Minibinder variants against a helix-turn-helix DNA-binding protein

The target is described as a protein/DNA complex catalytic motif with a helix-turn-helix, and the sequence may be one domain of it: MKKKKKKEPPLKTNKYRGEKWFPLLGHEKMYEISDYGRLKQIRTSSGQLIKIIQKGIKLKRNGRKELIVNVVSPKTGIANYVPLRFLMEMQFFDRQYVKPIDGDYTNLKLSNLVLVKIKKRTAIAKELL

Starting minibinder: QSEEELIADVADELFAYAAYLAMEKGIKFPYSDDPDESYLTQLKKQSKEVLELLKEWVKEEAQ

This is the structural model for those sequences.
Amino acid sequence: MKKKKKKEPPLKTNKYRGEKWFPLLGHEKMYEISDYGRLKQIRTSSGQLIKIIQKGIKLKRNGRKELIVNVVSPKTGIANYVPLRFLMEMQFFDRQYVKPIDGDYTNLKLSNLVLVKIKKRTAIAKELL
Amino acid sequence: QSEEELIADVADELFAYAAYLAMEKGIKFPYSDDPDESYLTQLKKQSKEVLELLKEWVKEEAQ
Repeated sequence: MKKKKKKEPPLKTNKYRGEKWFPLLGHEKMYEISDYGRLKQIRTSSGQLIKIIQKGIKLKRNGRKELIVNVVSPKTGIANYVPLRFLMEMQFFDRQYVKPIDGDYTNLKLSNLVLVKIKKRTAIAKELL
Repeated sequence: QSEEELIADVADELFAYAAYLAMEKGIKFPYSDDPDESYLTQLKKQSKEVLELLKEWVKEEAQ
């Protein structure tokens, strides 16, 4: 009667040709992020080696689907859910705003991301806050 | 690009900066997947620390 969900296997057979992995800024002991827009957790906050690619949760936001991942602070152990695109912005774009060239917010390869300047950015930001 | 799209893009960028600030501090910030709820509204309700950091960031960017 009952199905028992199995833990997903560790990363062994899930790689892309030419994919490069980088220590995630500010989280270097726990995470790596790739130029294909994938997040790998390599250690827990307590230091246990786990090496798991986070598939992310595909959730609709602002009329489009994004990949949402869970990032744990190495300092406090507090977890936050964040769009994976934000980590790509942080890691590769100096926290600058990006959009996917093909319009698919789940396709986060570096080659599919472009910097976007937002007109009236500061004025609009002040009004929203 | 329409005015509504600009406002949505700025709101999206502000949420990204809220996430960066929360991750730097190792503190919780709210995340909502509700398409009818602005995450800035949720941030204002539930994470005054992150909101104040975000306001300071906007002031510095205006300099």

All structures here, and all gains, losses and ties in binding, are computed rather than measured.

D9E lengthens an acidic side chain in binder helix 1. Asp9 hydrogen-bonds to the target's Tyr97, packs against Tyr97 and Ile118, and forms a salt bridge with Lys99. The variant is predicted to bind about as tightly as the starting design, which remains the working design. Glu9 keeps the packing and salt bridge without the hydrogen bond, suggesting that this bond is dispensable.

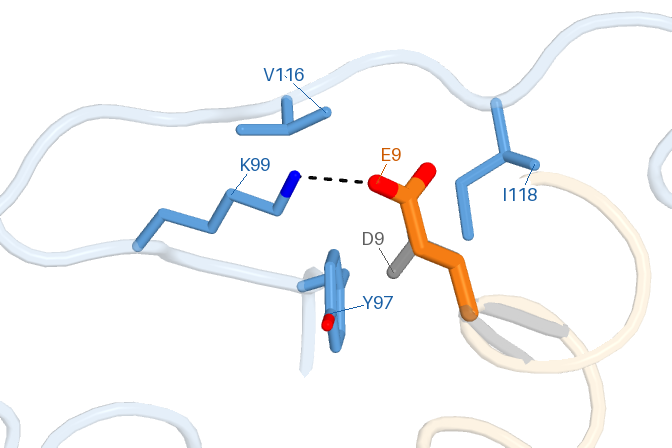
D9E beside target Tyr97, Lys99 and Ile118, with the old side chain gray, the new one orange and target residues blue. Only one of the repeated predictions is pictured each time, with dashes for its possible hydrogen bonds; the text counts only contacts that most of the models share.

D9E/Q42M pairs that mutation with one at Gln42 in helix 2, which has no steady target contact. Computed affinity shows no real departure from the working design, and neither is kept. Glu9 behaves as before, and Met42 finds no lasting partner either.

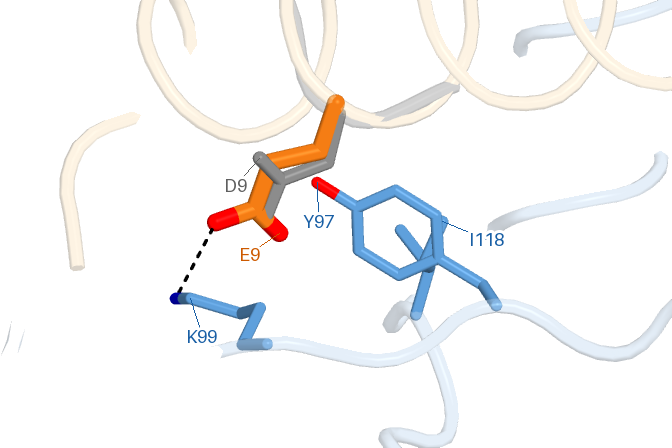
D9E with target Tyr97, Lys99 and Ile118.

Y17Q replaces a helix 1 tyrosine that rests against the target's Arg95. Predicted recognition of the target is better, and this becomes the working design. Gln17 hydrogen-bonds to the Arg95 backbone, while binder Glu24 now packs against that arginine. A slimmer polar side chain may suit this target loop better than a ring.

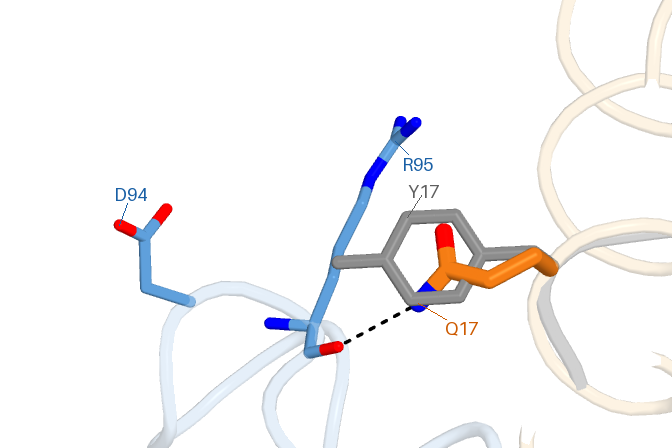
Y17Q with target Asp94 and Arg95.

D12E/Q42M changes the uninvolved Gln42 along with Asp12 in helix 1. Asp12 forms salt bridges with the target's Arg61, Arg64 and Arg85, lies near Glu66, and both packs against and hydrogen-bonds to Tyr97. The variant is a keeper, predicted to bind better, and both mutations carry forward. Glu12 gives up only Arg61, which now packs against Met42 and hydrogen-bonds to binder Tyr31 and the Ser32 backbone. This rearrangement may explain the gain, though neither mutation can be credited alone.

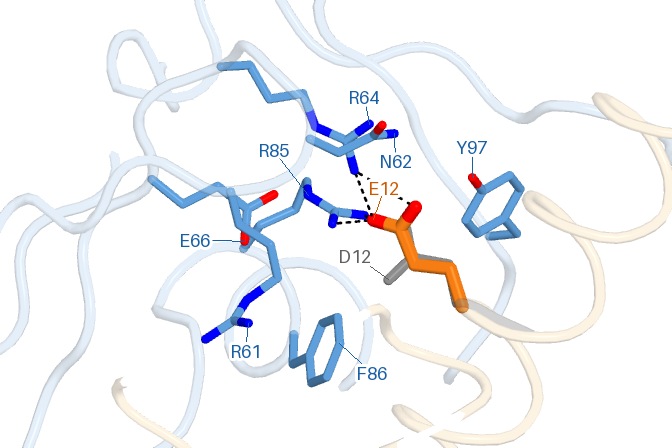
D12E with target Arg61, Arg64, Glu66, Arg85 and Tyr97.

A16E puts a charge in helix 1 where alanine sits against the target's Phe86. The variant is predicted to bind far more loosely and is discarded. Glu16 gains a salt bridge with target Arg85 but lies close to Glu89, and binder Glu13 loses its packing against Tyr97. Crowding and charge repulsion probably outweigh the new ion pair.

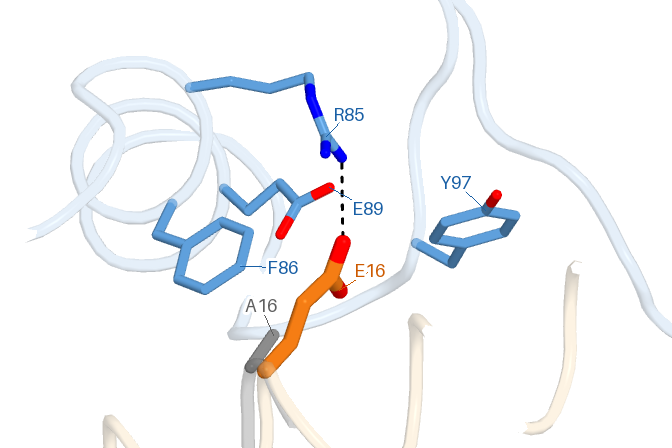
A16E with target Arg85, Phe86, Glu89 and Tyr97.

F29N/Y39H changes two aromatics. Phe29, in the loop after helix 1, touches the target's Val82 and makes a backbone hydrogen bond to Asn80. Tyr39, in helix 2, packs against target Arg61 and hydrogen-bonds to Glu66. Computed affinity is about level, so the working design stays. Asn29 keeps the backbone bond and His39 still lies against Arg61, suggesting that the lost Val82 and Glu66 contacts matter little.

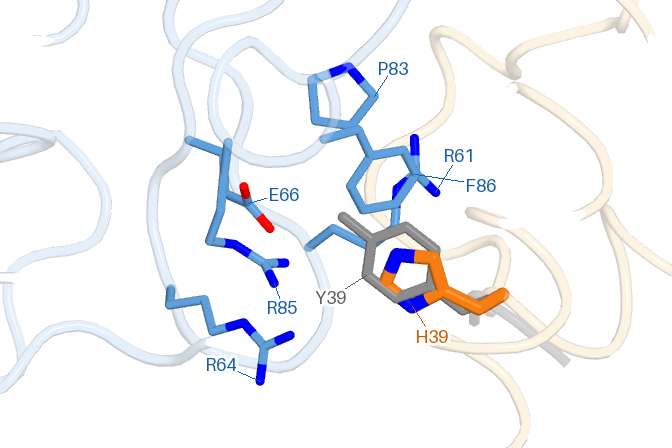
Y39H with target Arg61, Arg64 and Glu66.

Q17K/P35E replaces Gln17, bonded to the target's Arg95 backbone, and the loop residue Pro35, which only grazes target Lys60, Arg61 and Asn62. Predicted recognition is intact but no better, and neither mutation is adopted. Lys17 hardly reaches Arg95, while Glu35 packs against target Leu59 and Lys60 and hydrogen-bonds to the Lys60 backbone. A loss at one site may offset a gain at the other.

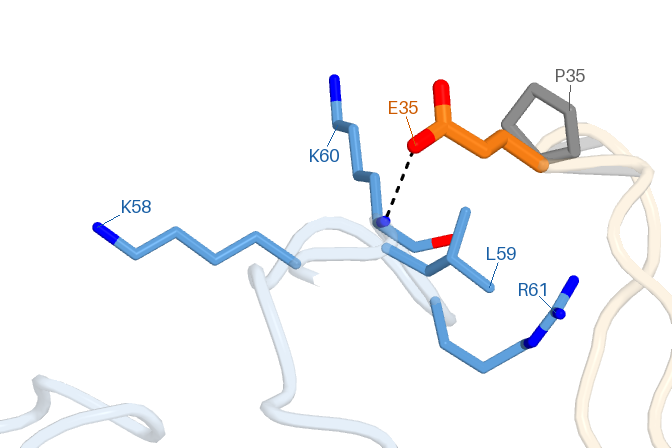
P35E with target Leu59, Lys60 and Arg61.

M42E swaps the methionine lying against the target's Arg61 for an acid. The variant is predicted to bind worse and is dropped. Despite its complementary charge, Glu42 makes no steady target contact, and binder Tyr39 trades its hydrogen bond with Glu66 for one with Arg61. Nonpolar packing along the arginine seems more useful here than an opposite charge.

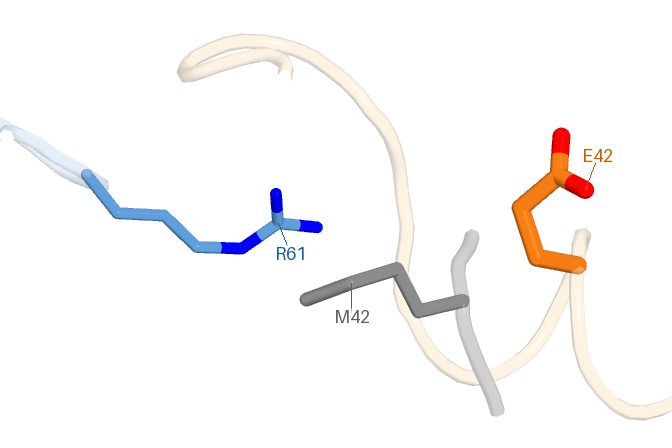
M42E with target Arg61.

I7N/D9E alters helix 1 at Ile7, which packs against the target's Leu128, and at Asp9, which contacts Tyr97, Lys99 and Ile118. The variant is predicted to bind more tightly and becomes the working design. Asn7 only brushes target Ile124 and Leu128, and Glu9 again lacks the Tyr97 hydrogen bond. Since D9E alone was neutral earlier, I7N is the likelier contributor, but the contacts do not explain the gain.

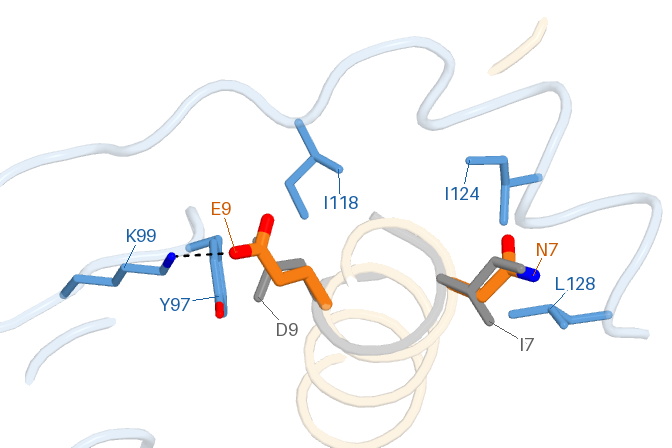
I7N/D9E with target Tyr97, Lys99, Ile118, Ile124 and Leu128.

E9Y/Y31W enlarges two residues. Glu9 pairs with the target's Lys99 and touches Tyr97 and Ile118. Tyr31, in the loop, packs against target Leu59, Arg61, Ile68, Tyr81 and Pro83 and hydrogen-bonds to Arg61. Computed affinity declines, and the variant is set aside. Tyr9 adds packing against target Val116 but loses the salt bridge, while Trp31 keeps every partner except Arg61. Either loss could be responsible.

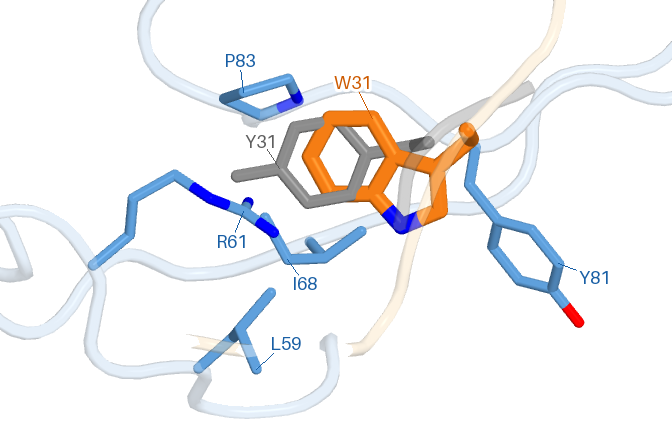
Y31W with target Leu59, Arg61, Ile68, Tyr81 and Pro83.

E9D returns the partner of the target's Lys99 to aspartate, leaving Asn7 in place. Predicted recognition is essentially unchanged, so Glu9 stays. Asp9 retains the salt bridge and packing and regains its hydrogen bond to target Tyr97, as binder Glu12 loses its own. Either acid appears to serve, which again points to I7N for the earlier gain.

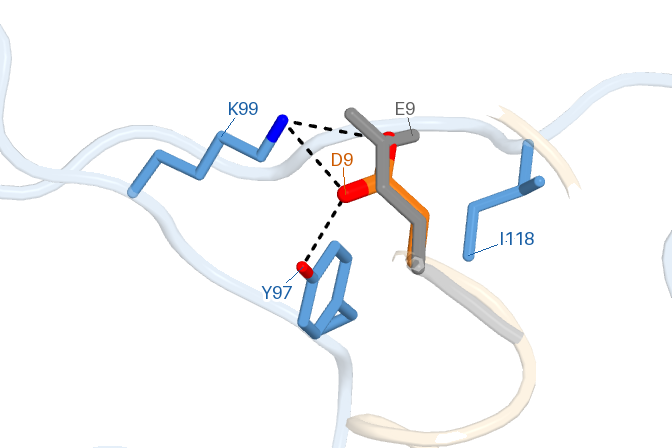
E9D with target Tyr97, Lys99 and Ile118.

E12N removes the charge from Glu12, which pairs with the target's Arg64 and Arg85, contacts Tyr97 and sits near Glu66. The prediction is no gain and no loss, and Glu12 is retained. Asn12 hydrogen-bonds to Arg85 and Tyr97 and still packs against the latter. Relief from repulsion by Glu66 may balance the missing salt bridges.

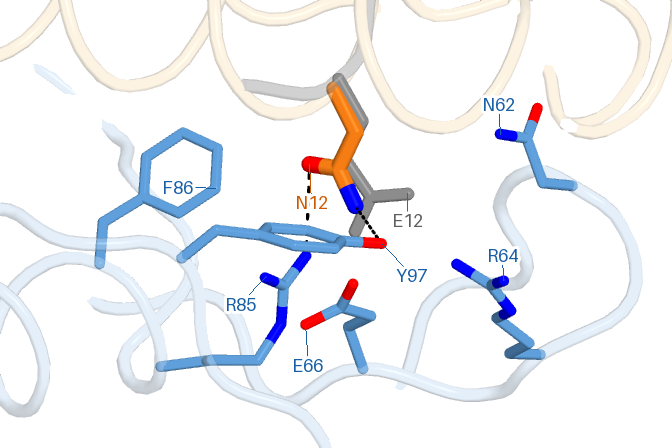
E12N with target Arg64, Glu66, Arg85 and Tyr97.

F29H/Y39S revisits Phe29, now engaging only the target's Asn80 through its backbone, and Tyr39, which contacts Arg61 and Glu66. The variant is predicted to bind more loosely and is not kept. His29 preserves the backbone bond and packs against Asn80, but Ser39 merely skims target Lys60, and binder Tyr31 loses its packing against Leu59 and Arg61. Given that His39 was tolerated, losing the ring at 39 is a plausible cause, though it is not tested alone.

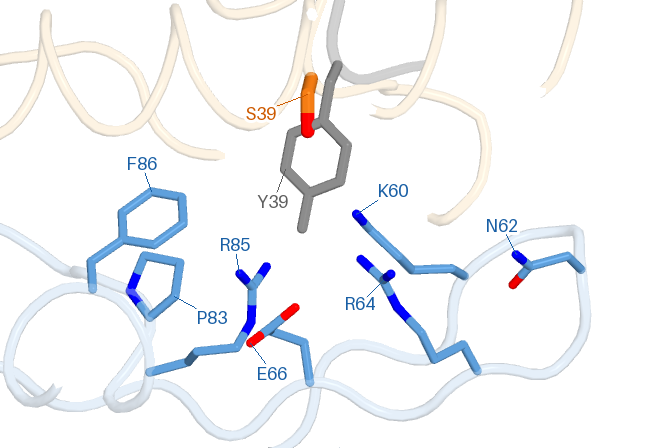
Y39S with target Lys60, Arg64 and Glu66.

Y20E/F29L changes Phe29, with its backbone bond to the target's Asn80, and Tyr20 in helix 1. Tyr20 packs against target Phe86, Met90 and Arg95 and hydrogen-bonds to Glu89 and the Phe86 backbone. Computed affinity falls, leaving the working design in place. Leu29 keeps the backbone bond. Glu20 loses Phe86 and Glu89 and forms a salt bridge with Arg95 as binder Glu24 loses its own, so position 20 is the likelier source of the decline.

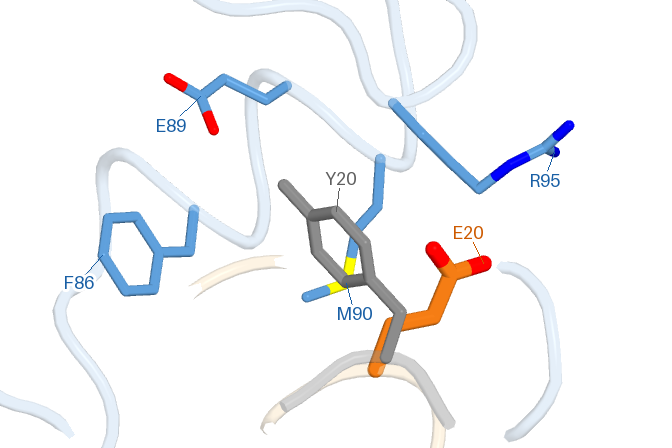
Y20E with target Phe86, Glu89, Met90 and Arg95.

L6M changes a leucine early in helix 1 that rests on the target's Lys119. Predicted recognition holds steady, and Leu6 remains. Met6 makes the same contact, so either nonpolar chain seems able to lie along the lysine.

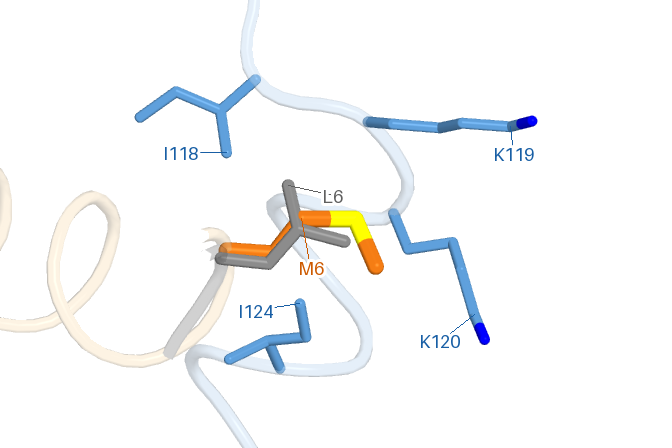
L6M with target Ile118, Lys119 and Lys120.

S32Y places a ring at a loop serine whose backbone hydrogen-bonds to the target's Arg61. Predicted to bind worse, the variant is dropped. Tyr32 keeps that bond but adds no contact, and neighboring Tyr31 loses its packing against target Arg61 and Pro83. The extra bulk probably unsettles the loop.

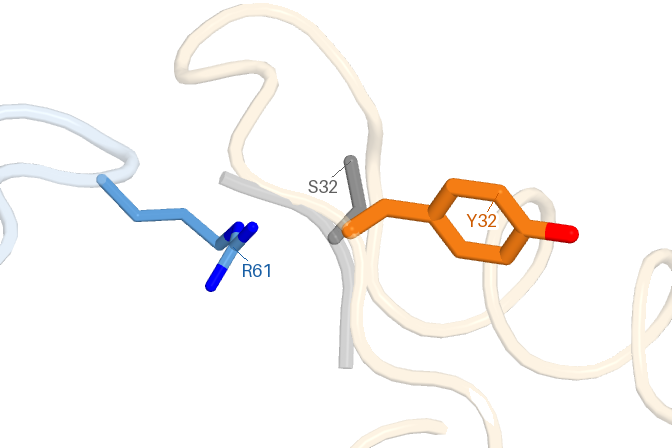
S32Y with target Arg61.

The best design overall carries I7N/D9E/D12E/Y17Q/Q42M. It has a confidently modelled interface and is predicted to bind far better than the start.

Final sequence: QSEEELNAEVAEELFAQAAYLAMEKGIKFPYSDDPDESYLTMLKKQSKEVLELLKEWVKEEAQ

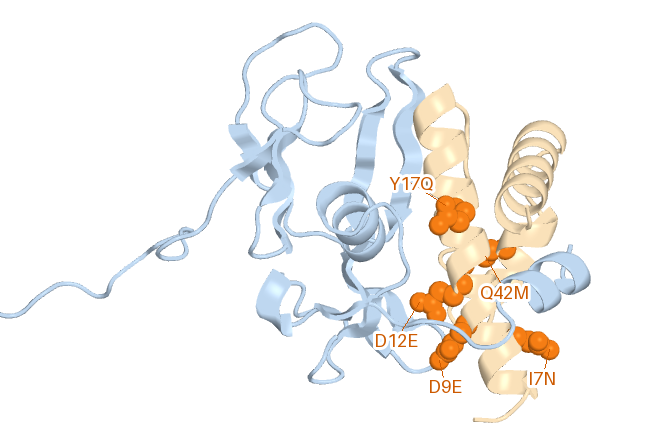
The final complex, with the target pale blue, the binder pale orange and side chains that differ from the start shown as orange spheres.

Along binder helix 1, the predictions favor a small residue at 16 against the target's Phe86, tyrosine beside it at 20, and glutamine over tyrosine at 17 for the Arg95 backbone. Either acid at 9 pairs with target Lys99, glutamate or asparagine at 12 serves Arg85 and Tyr97, and position 7 appears to prefer asparagine to isoleucine. Around target Arg61, they favor Tyr31, a small residue at 32, a ring at 39 and methionine over glutamate at 42. Position 29 seems to work mainly through its backbone. Binder Val10, Leu14, Leu40, Leu54 and Val58 form a nonpolar face toward the target's Ala125, Leu128 and Leu129, although none is varied here.

The predictions disfavor adding acids merely because the target is basic, above all at 16 near its Glu89. They also argue against extra bulk at 32 and, less certainly, against tyrosine at 9 combined with tryptophan at 31, or giving up the rings at 20 and 39.